The target was a WYL domain-containing protein from Alphaproteobacteria, possibly a single domain of a longer chain. Its binding site spanned several strands and the neighboring loops, mixing nonpolar side chains with polar and charged ones.

Target sequence: MPSVTFEAFRQAIVSKKQIVCTYHGLIREVCPHTLGYNQAGGEQALVFQFAGQSSKGLPPGGEWRCLDLSQVNSVSARDGQWHTAPNHSLPQTCVARVTAEVSH

Starting binder, a nanobody (VHH): QVKLEESGGGSVQTGGSLRLTCAASGRTGSINAMGWFRQAPGKEREFVSGIGLKDGSTGYADSVKGRFTISRDNAKNTVDLQMNSLKPEDTAIYYCAAGNPYFGNWDEDEFDYWGQGTQVTVSS

Structure prediction before any mutation:
């Protein structure tokens, strides 16, 4: 049965909403792009972090992150500009079994 | 839910070699990469080497290229770091890390699980 976090990310993908959450103790402002499961059956998401915190600082324009959703906390969705990057189309290994993916 | 246990640290003279091993246990299918970071006294922790568990892709810090080799054994859930031609500047606590870094991104933010560290000391 999917977690509350998984369903929140799925809805954000369908509606192209931004997610604000805490991951590794840092506040992340992300646009989720791909959602599903890793090979162990754990909930996983590929997100584009466009704002918020990182330990080494966020590059201009943002950076792709692979989130283990079991370690995501304080999830909220909000309206806002959709953020992405050209390398979104590159093969990704974050999510092994994809259940949702953002559409154009 | 993934535990990491380092071994193989110790003392060696300049020019010597050591092999570090990191054994992963628990829900190891939840990670796609493992790697090594190190922290010398008075310095920030820095990336040393990493390996993708599915594709075998590797990354190395410039300071260790040509001297260190990372390898994996998926059957044993272990990753080894072979360290050759060791120098006093390689002296540090070496930490194993595991997680789900996005392709080629070896930032420590990308790693979910960390070992306790193993000391490597290289004397002149």
């Amino acid at each position: 049965m999917p977690s509350v976090t998984f369903e929140a990310f799925r809805q954000a993908i369908v509606s192209k909403k931004q997610i604000v959450c805490t991951y590794h103790g840092l506040i992340r402002e992300v646009c989720p792009h791909t959602l599903g499961y890793n090979q162990a059956g754990g909930e996983q998401a590929l997100v584009f972090q466009f704002a918020g915190q990182s330990s080494k600082g966020l590059p201009p324009g943002g950076e792709w992150r692979c989130l283990d959703l079991s370690q995501v906390n304080s999830v909220s969705a909000r309206d806002g500009q959709w953020h992405t990057a050209p390398n979104h189309s590159l093969p990704q290994t974050c999510v092994a079994r994809v259940t949702a993916e953002v559409s154009h | 839910q993934v535990k990491l246990e380092e071994s193989g640290g110790g003392s060696v003279q300049t020019g010597g070699s050591l092999r570090l091993t990191c054994a992963a246990s628990g829900r190891t299918g939840s990670i796609n990469a493992m790697g090594w970071f190190r922290q010398a006294p008075g310095k920030e922790r820095e990336f040393v080497s990493g390996i993708g568990l599915k594709d075998g892709s590797t990354g190395y810090a410039d300071s260790v290229k040509g001297r260190f080799t990372i390898s994996r054994d998926n059957a044993k859930n272990t990753v080894d770091l072979q360290m050759n031609s060791l120098k006093p500047e390689d002296t540090a606590i070496y930490y194993c890390a595991a997680g789900n870094p996005y392709f080629g991104n070896w930032d420590e933010d990308e790693f979910d699980y960390w070992g306790q560290g193993t000391q490597v000391t290289v004397s002149s």

Residues are numbered sequentially along each chain, without an antibody numbering scheme. Every structure and every effect on binding described here came from computation, with nothing measured in the lab. Each candidate was built from and compared with the best design up to that point, called the reference.

## Candidate 1: G52N

G52, in the binder's CDR2, had no consistent contact with the target. Swapping it for asparagine was expected to leave affinity about the same. The new side chain only grazed target T93, probably too lightly to matter, and the starting design remained the reference.

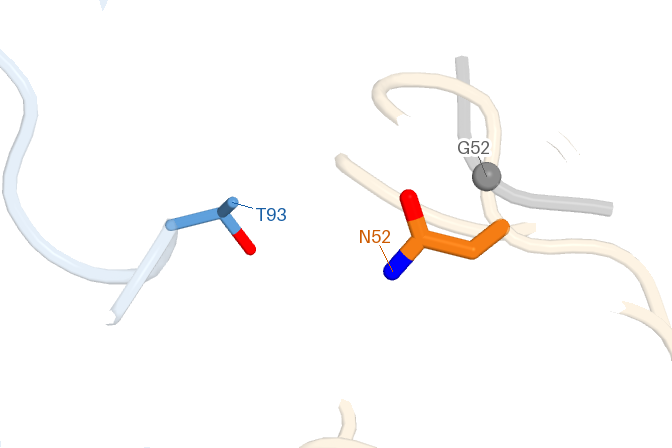
G52N near target T93, with the old side chain in gray, the new one in orange and the target in blue. Here and below, any dashes link polar atoms that lie close in one sampled model; the text goes by what most predictions agree on, which may be fewer bonds.

## Candidate 2: F103H, E110D and D112H

In CDR3, F103 had no lasting target contact, and E110 formed a salt bridge with target R65. D112 hydrogen-bonded to target Y23 and H24 and rested against Q71, but also lay near the negatively charged D68.

Together, the swaps were expected to enhance affinity, and all three were carried forward. H103 still had no regular partner, while the shorter D110 kept the salt bridge. H112 hydrogen-bonded to target H24 and lay against H24 and Q71, and binder D109 gained a hydrogen bond to target S54. Relief of the repulsion with D68 was a plausible cause, though no swap was tested alone.

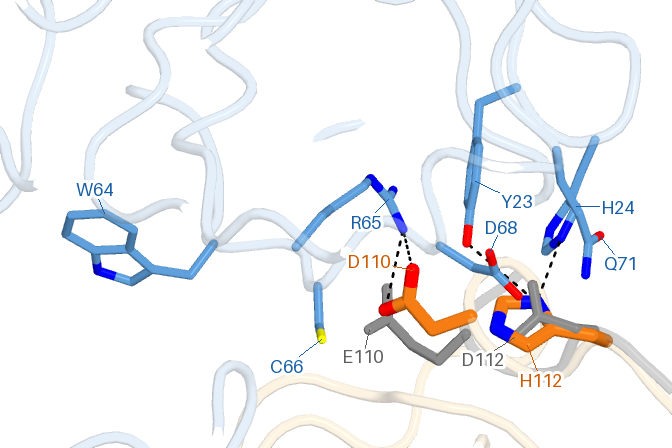
D112H and E110D with target Y23, H24, R65, D68 and Q71.

## Candidate 3: G52N and N100L

G52, still without a contact, was swapped along with CDR3 residue N100, which hydrogen-bonded to target Q44 and touched C66. The result was expected to be a stronger binder and became the reference.

L100 fitted against target Q44, C66 and D68, while N52 again just brushed T93. Binder Y102 picked up target C94, and binder D109 lost its bond to S54. Since G52N had done little by itself, leucine's broader packing was the likelier source of the gain, although the swaps may have worked together.

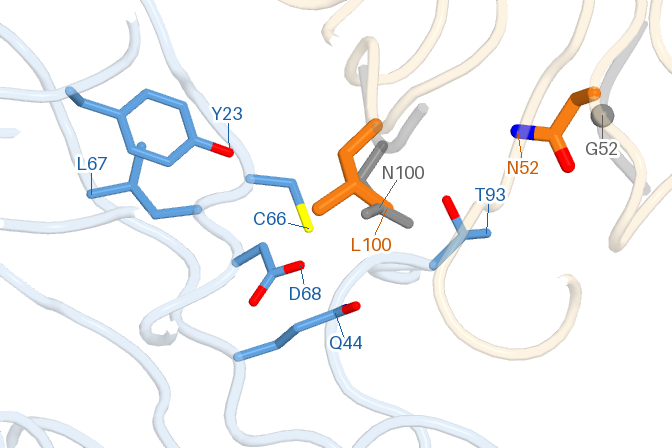
N100L and G52N with target Q44, C66, D68 and T93.

## Candidate 4: L100F and Y102N

These CDR3 swaps replaced L100, seated against target Q44, C66 and D68, and Y102, which covered target L46, W64, Q92 and C94. The pair was expected to reduce affinity sharply and was dropped.

The model could not place the binder reliably, so there were no new contacts to interpret. Phenylalanine may have been too bulky, or asparagine too polar for the surface under the tyrosine ring.

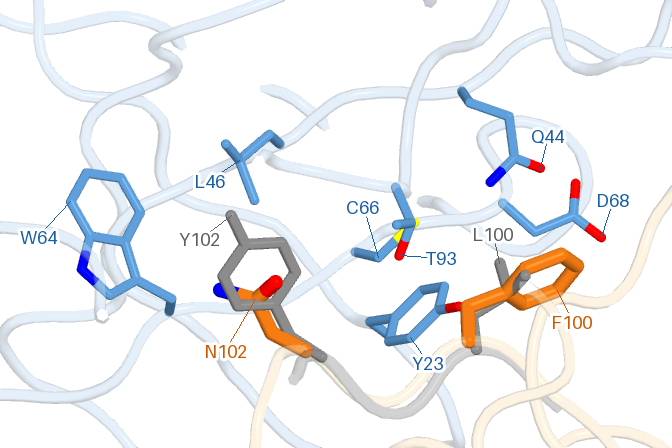
Y102N and L100F with target Q44, L46, W64, C66 and D68.

## Candidate 5: N105Y and D109Y

Tyrosines went into two polar CDR3 positions. N105 had hydrogen-bonded to target E63, while D109 had formed salt bridges with target R28 and R65 and hydrogen bonds with S55 and H24. This candidate was expected to be a much weaker binder, and the reference stood.

No dependable bound structure emerged. Replacing a small acid between two arginines with a large neutral ring was a likely problem, but N105Y could also have contributed.

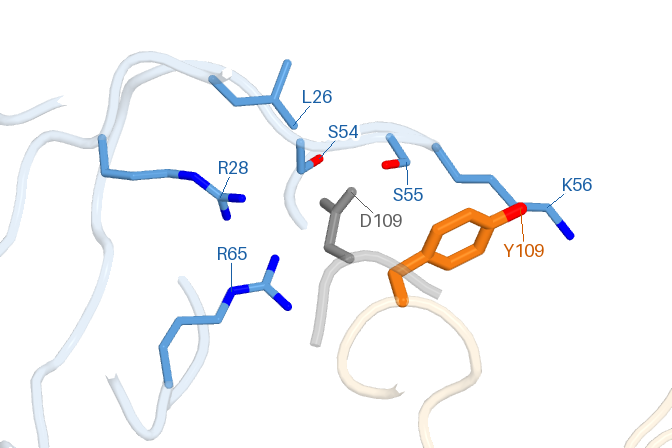
D109Y with target R28, S54, S55 and R65.

## Candidate 6: D55E

D55 in CDR2 made only glancing contact with target T93. Lengthening it to glutamate made no appreciable difference to predicted affinity, so aspartate stayed. E55 touched T93 just as lightly, and binder D110 now sat near the like-charged target E63. The extra reach apparently found no useful partner.

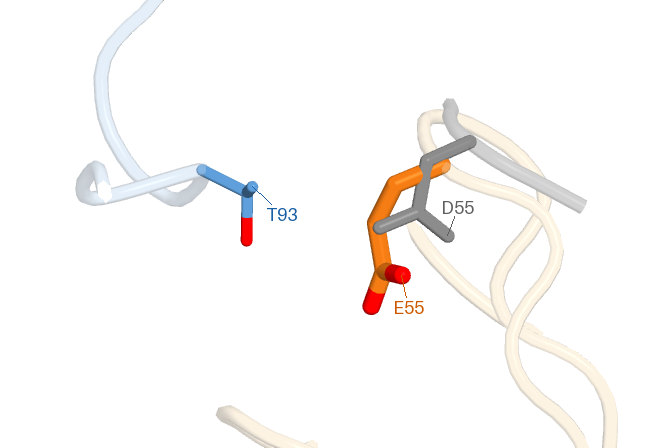
D55E beside target T93.

## Candidate 7: L100I

L100, lying against target Q44, C66 and D68, was swapped for its isomer, which branches closer to the backbone. Affinity was expected to hold roughly level, and leucine was retained.

I100 kept those partners and added target L67. However, binder Y102 lost target C94, and binder N105 lost its hydrogen bond to E63. The gains and losses may have offset each other in this background.

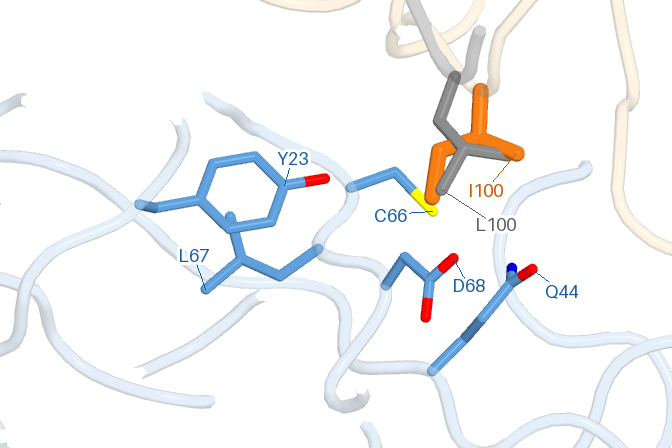
L100I with target Q44, C66, L67 and D68.

## Candidate 8: K54P, L100S and D107S

K54 in CDR2 hydrogen-bonded to target Q39, and L100 occupied its patch around target C66. D107 in CDR3 formed a salt bridge with target R65 while sitting near the acidic E63. Swapping all three was expected to reduce affinity, and none was kept.

P54 and S107 scarcely reached Q39 and R65, respectively, and S100 hydrogen-bonded to target Q44 in place of leucine's packing. Binder Y102 also lost target C94. These losses probably outweighed new contacts from binder R45 to target K56 and from binder D109 to R65, though the blame could not be divided among the swaps.

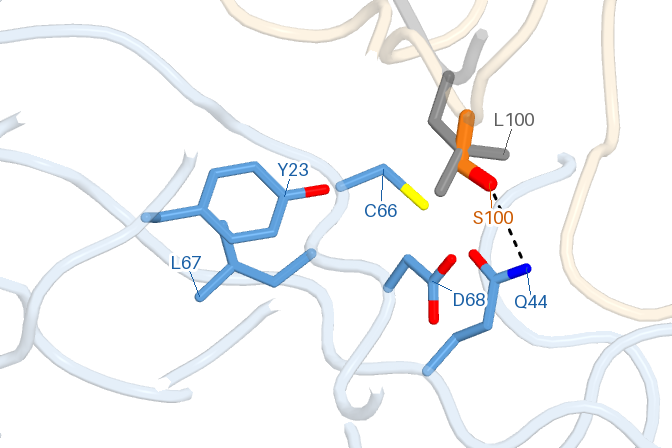
L100S with target Q44, C66 and D68.

## Candidate 9: N105L, D107T and D109G

This set changed the CDR3 residues facing the target's charged cluster: N105 bonded to E63, D107 paired with R65, and D109 engaged R28, R65, S55 and H24. A large loss of affinity was predicted, so the reference was unchanged.

The binding arrangement was too uncertain to read. Removing two negative charges opposite the arginines was a reasonable explanation, and glycine may also have loosened the loop.

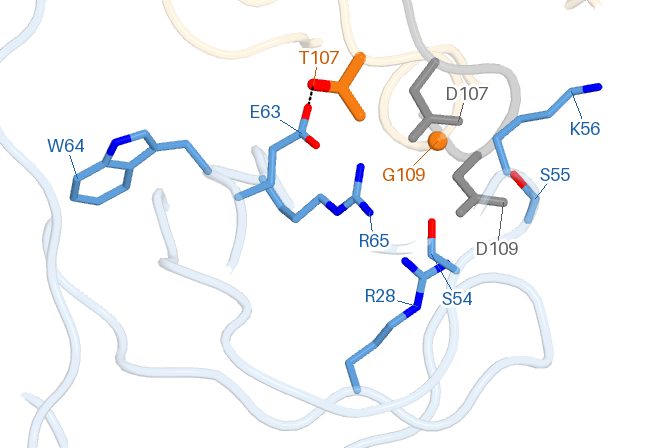
D109G and D107T with target R28, S55, E63 and R65.

## Candidate 10: Y102T

The ring of binder Y102 lay across target L46, W64, Q92 and C94. Swapping it for the much smaller threonine was expected to enhance affinity, making this the new reference.

T102 nestled against target W64 and R65. Target K56 gained a salt bridge and packing with binder E108, plus a hydrogen bond with the backbone of framework residue R45, while binder D109 lost its backbone bond to target H24. The smaller side chain may have let CDR3 settle closer to K56, which would place much of the benefit away from the swap itself.

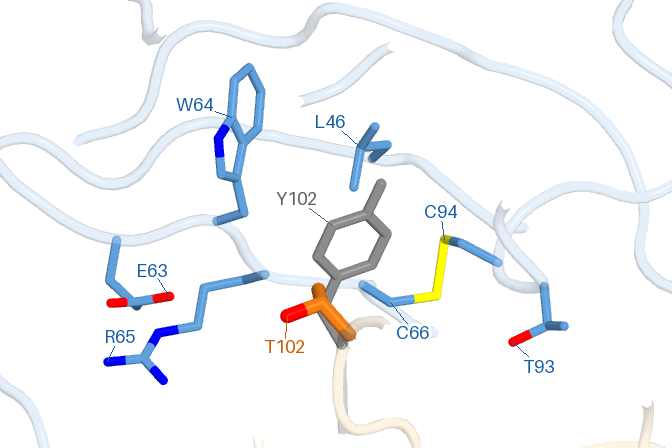
Y102T with target L46, W64, R65 and C94.

## Candidate 11: T102Y and D109Q

T102, against target W64 and R65, went back to tyrosine. D109, which bridged target R28 and R65 and hydrogen-bonded to S55, became glutamine. The combination was expected to be a weaker binder and was set aside.

Y102 returned to target L46 and W64. Q109 hydrogen-bonded to both arginines but lacked the salt bridges and the bonds to S55. Binder R45, N105 and D107 also lost their polar links to the target. Neutralizing position 109 probably hurt, but undoing the previous gain could have explained the drop too.

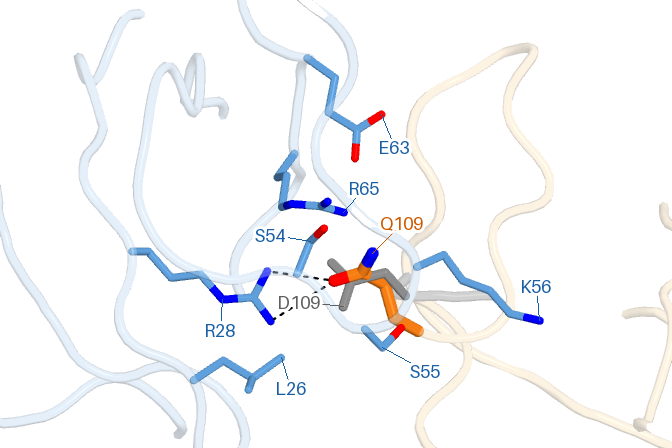
D109Q with target R28, S54, S55 and R65.

## Candidate 12: K54V

By this stage, K54 in CDR2 was leaning on target T93. With valine in its place, the design was expected to be a stronger binder, and the swap joined the reference.

V54 kept that contact, and N32 in the binder's CDR1 gained a hydrogen bond to the T93 backbone. Lysine had no salt bridge here, so a compact, less flexible side chain may have supplied similar packing at lower cost.

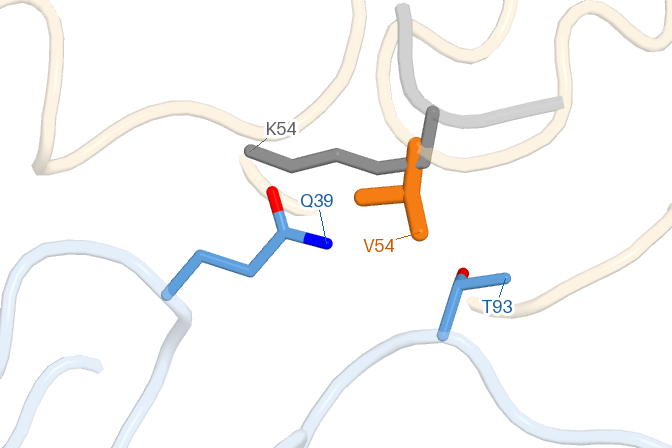
K54V with target Q39 and T93.

## Candidate 13: V54I and E108L

V54 touched target T93, and E108 in CDR3 lay along target K56 in a salt bridge. The two swaps were expected to have little net effect on affinity and were not adopted.

I54 reached target Q39 as well as T93, whereas L108 gave up K56 and only skimmed S55. Either the added packing compensated, or that salt bridge was worth little, as is common for ion pairs exposed to water.

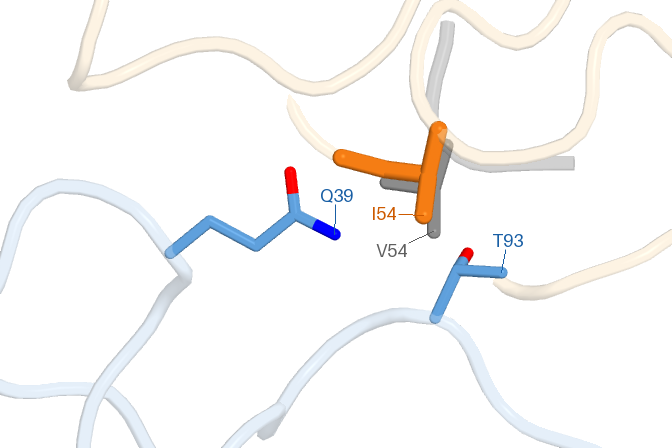
V54I with target Q39 and T93.

## Candidate 14: D107W and E108Q

Two adjacent CDR3 acids were swapped: D107, paired with target R65 but close to E63, and E108, paired with target K56. Predicted affinity stayed about where it was, and the reference was kept.

W107 lay against target E63 and hydrogen-bonded to it, and Q108 still touched K56. Binder framework residue E44 took over the salt bridge to K56, and binder D109 bonded to target S54, while binder N32 and N105 lost their hydrogen bonds. Both acids seemed replaceable when other contacts filled in.

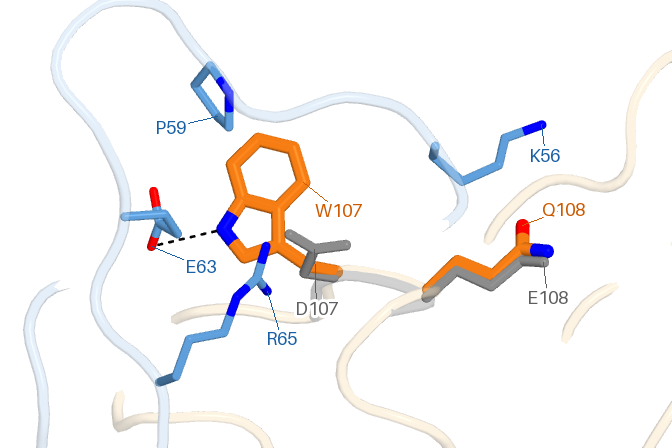
D107W and E108Q with target K56, E63 and R65.

## Candidate 15: D107N

Binder D107, attracted by target R65 and repelled by E63, was swapped for its neutral amide. The design was expected to bind about as well as the reference, which stayed in place.

N107 traded the salt bridge for a hydrogen bond to E63. Binder N105 lost its own bond to that residue, and binder D110 came near it. A negative charge at 107 apparently cost about as much as it earned.

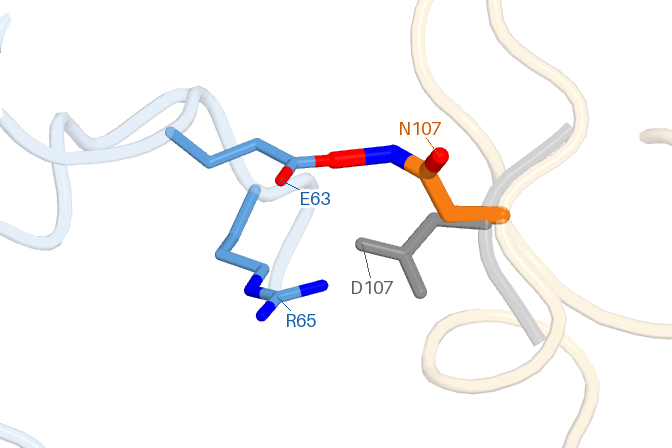
D107N with target E63 and R65.

## Candidate 16: L100Y, E108W and Y113H

Within CDR3, L100 sat against target Q44, C66 and D68, E108 paired with target K56, and Y113 made faint contact with target H24. These swaps were expected to reduce affinity greatly and were discarded.

There was no trustworthy model of the complex. As with L100F, an aromatic ring at 100 accompanied a steep decline, which suggested crowding, but neither ring was tested alone.

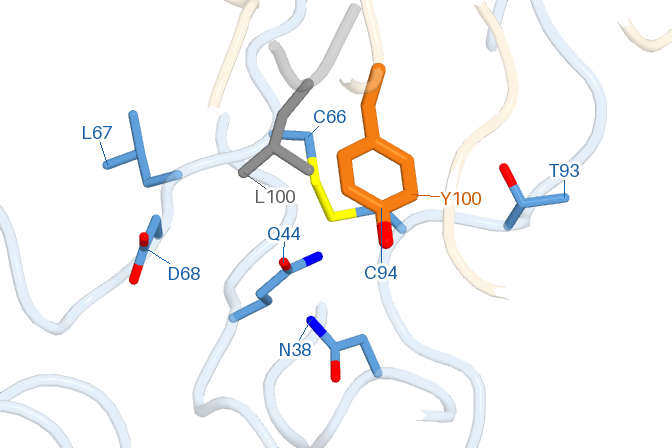
L100Y with target Q44, C66, L67 and D68.

## Candidate 17: L100I

Isoleucine was tried again, now with T102 and V54 in the binder. L100 still contacted target Q44, C66 and D68. This time the design was expected to be a far weaker binder, so leucine stayed.

I100 made the same contacts as before, including target L67, and binder H112 gained a hydrogen bond to target H24. But binder D109 lost its hydrogen bonds to target S55, and binder G29 its backbone bond to N38. In both tests isoleucine disturbed contacts elsewhere, perhaps because its branching shifted CDR3, and the bonds lost here may have mattered more. A swap that was neutral in one background could not be assumed neutral in another.

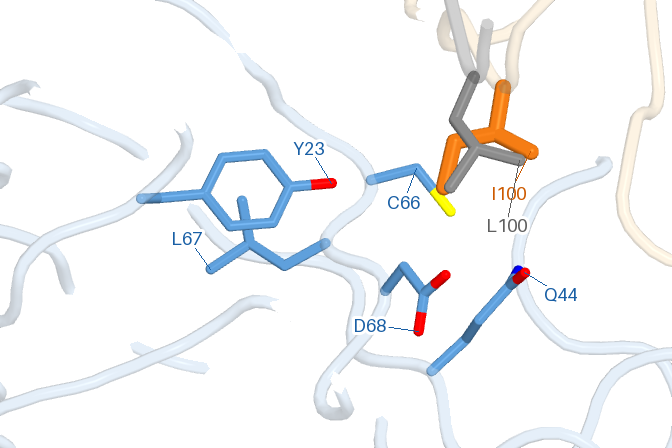
L100I with target Y23, Q44, C66, L67 and D68.

## Candidate 18: R27Y and L100V

R27 in CDR1 formed a salt bridge with target D68, which binder L100 also touched along with Q44 and C66. Predicted affinity fell steeply with these swaps, and neither was carried forward.

The binder's placement could not be resolved. Losing the charge pair and shortening the leucine may both have counted, especially as valine branches near the backbone like isoleucine.

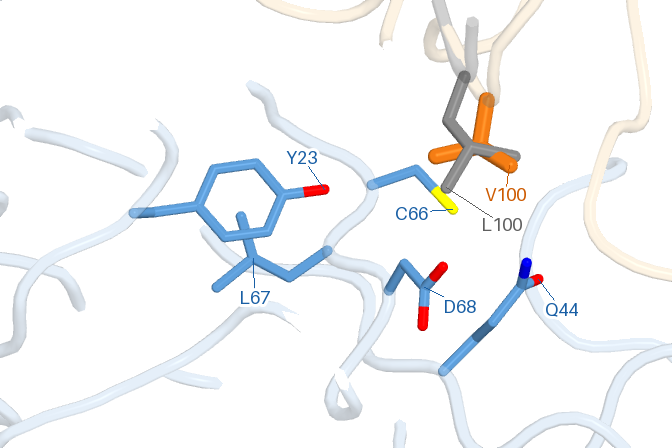
L100V with target Q44, C66 and D68.

## Candidate 19: N52L

N52 in CDR2 now both touched and hydrogen-bonded to target T93. Leucine, similar in size but nonpolar, was expected to reduce affinity, and asparagine was retained.

L52 had no persistent target contact, and binder N32 lost its bond to the T93 backbone. The amide, which added little when first introduced, seemed to have acquired a role as the surrounding interface changed.

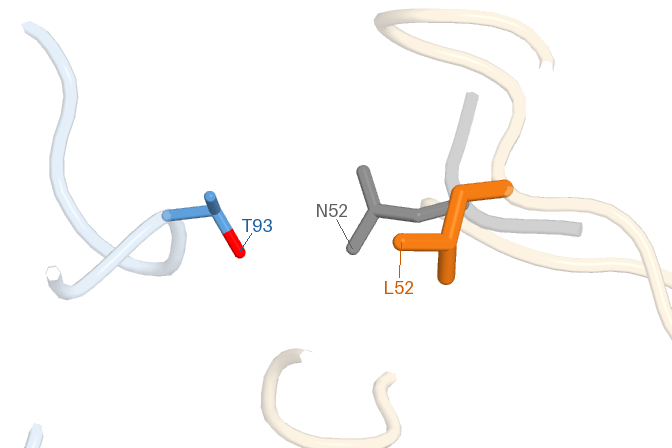
N52L beside target T93.

## The resulting design and the target's preferences

Candidate 12 was the best design overall and was expected to be a much stronger binder than the starting nanobody, with a confidently modelled interface. It carried G52N, K54V, N100L, Y102T, F103H, E110D and D112H.

Final sequence: QVKLEESGGGSVQTGGSLRLTCAASGRTGSINAMGWFRQAPGKEREFVSGINLVDGSTGYADSVKGRFTISRDNAKNTVDLQMNSLKPEDTAIYYCAAGLPTHGNWDEDDFHYWGQGTQVTVSS

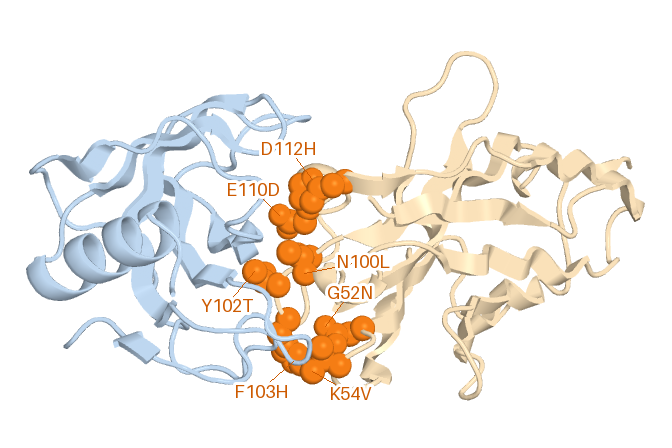
The final complex, with the target in pale blue, the binder in pale orange and side chains that differ from the start as orange spheres.

The predictions favored an interface carried mainly by CDR3. They preferred leucine at binder position 100 against target Q44, C66 and D68, and threonine over tyrosine at 102 beside target W64 and R65. They also favored aspartate at 109, where it engaged target R28, R65 and S55, supported by binder D110. Every candidate that replaced D109 was predicted to bind more weakly, although each carried other swaps. Histidine at 112, in place of an acid near target D68, belonged to a favorable set but was never isolated.

Around target T93, the predictions favored a hydrogen-bonding asparagine at binder position 52 and a compact nonpolar residue such as valine at 54. Binder R27 supplied a positive partner for target D68, while positions 107 and 108 tolerated several alternatives.

The choices to avoid, on these predictions, were a loss of charge at 109, leucine at 52, and aromatic, very small or beta-branched side chains at 100. Of those replacements for L100, only isoleucine was tested alone, and its predicted cost ranged from negligible to large depending on the rest of the binder.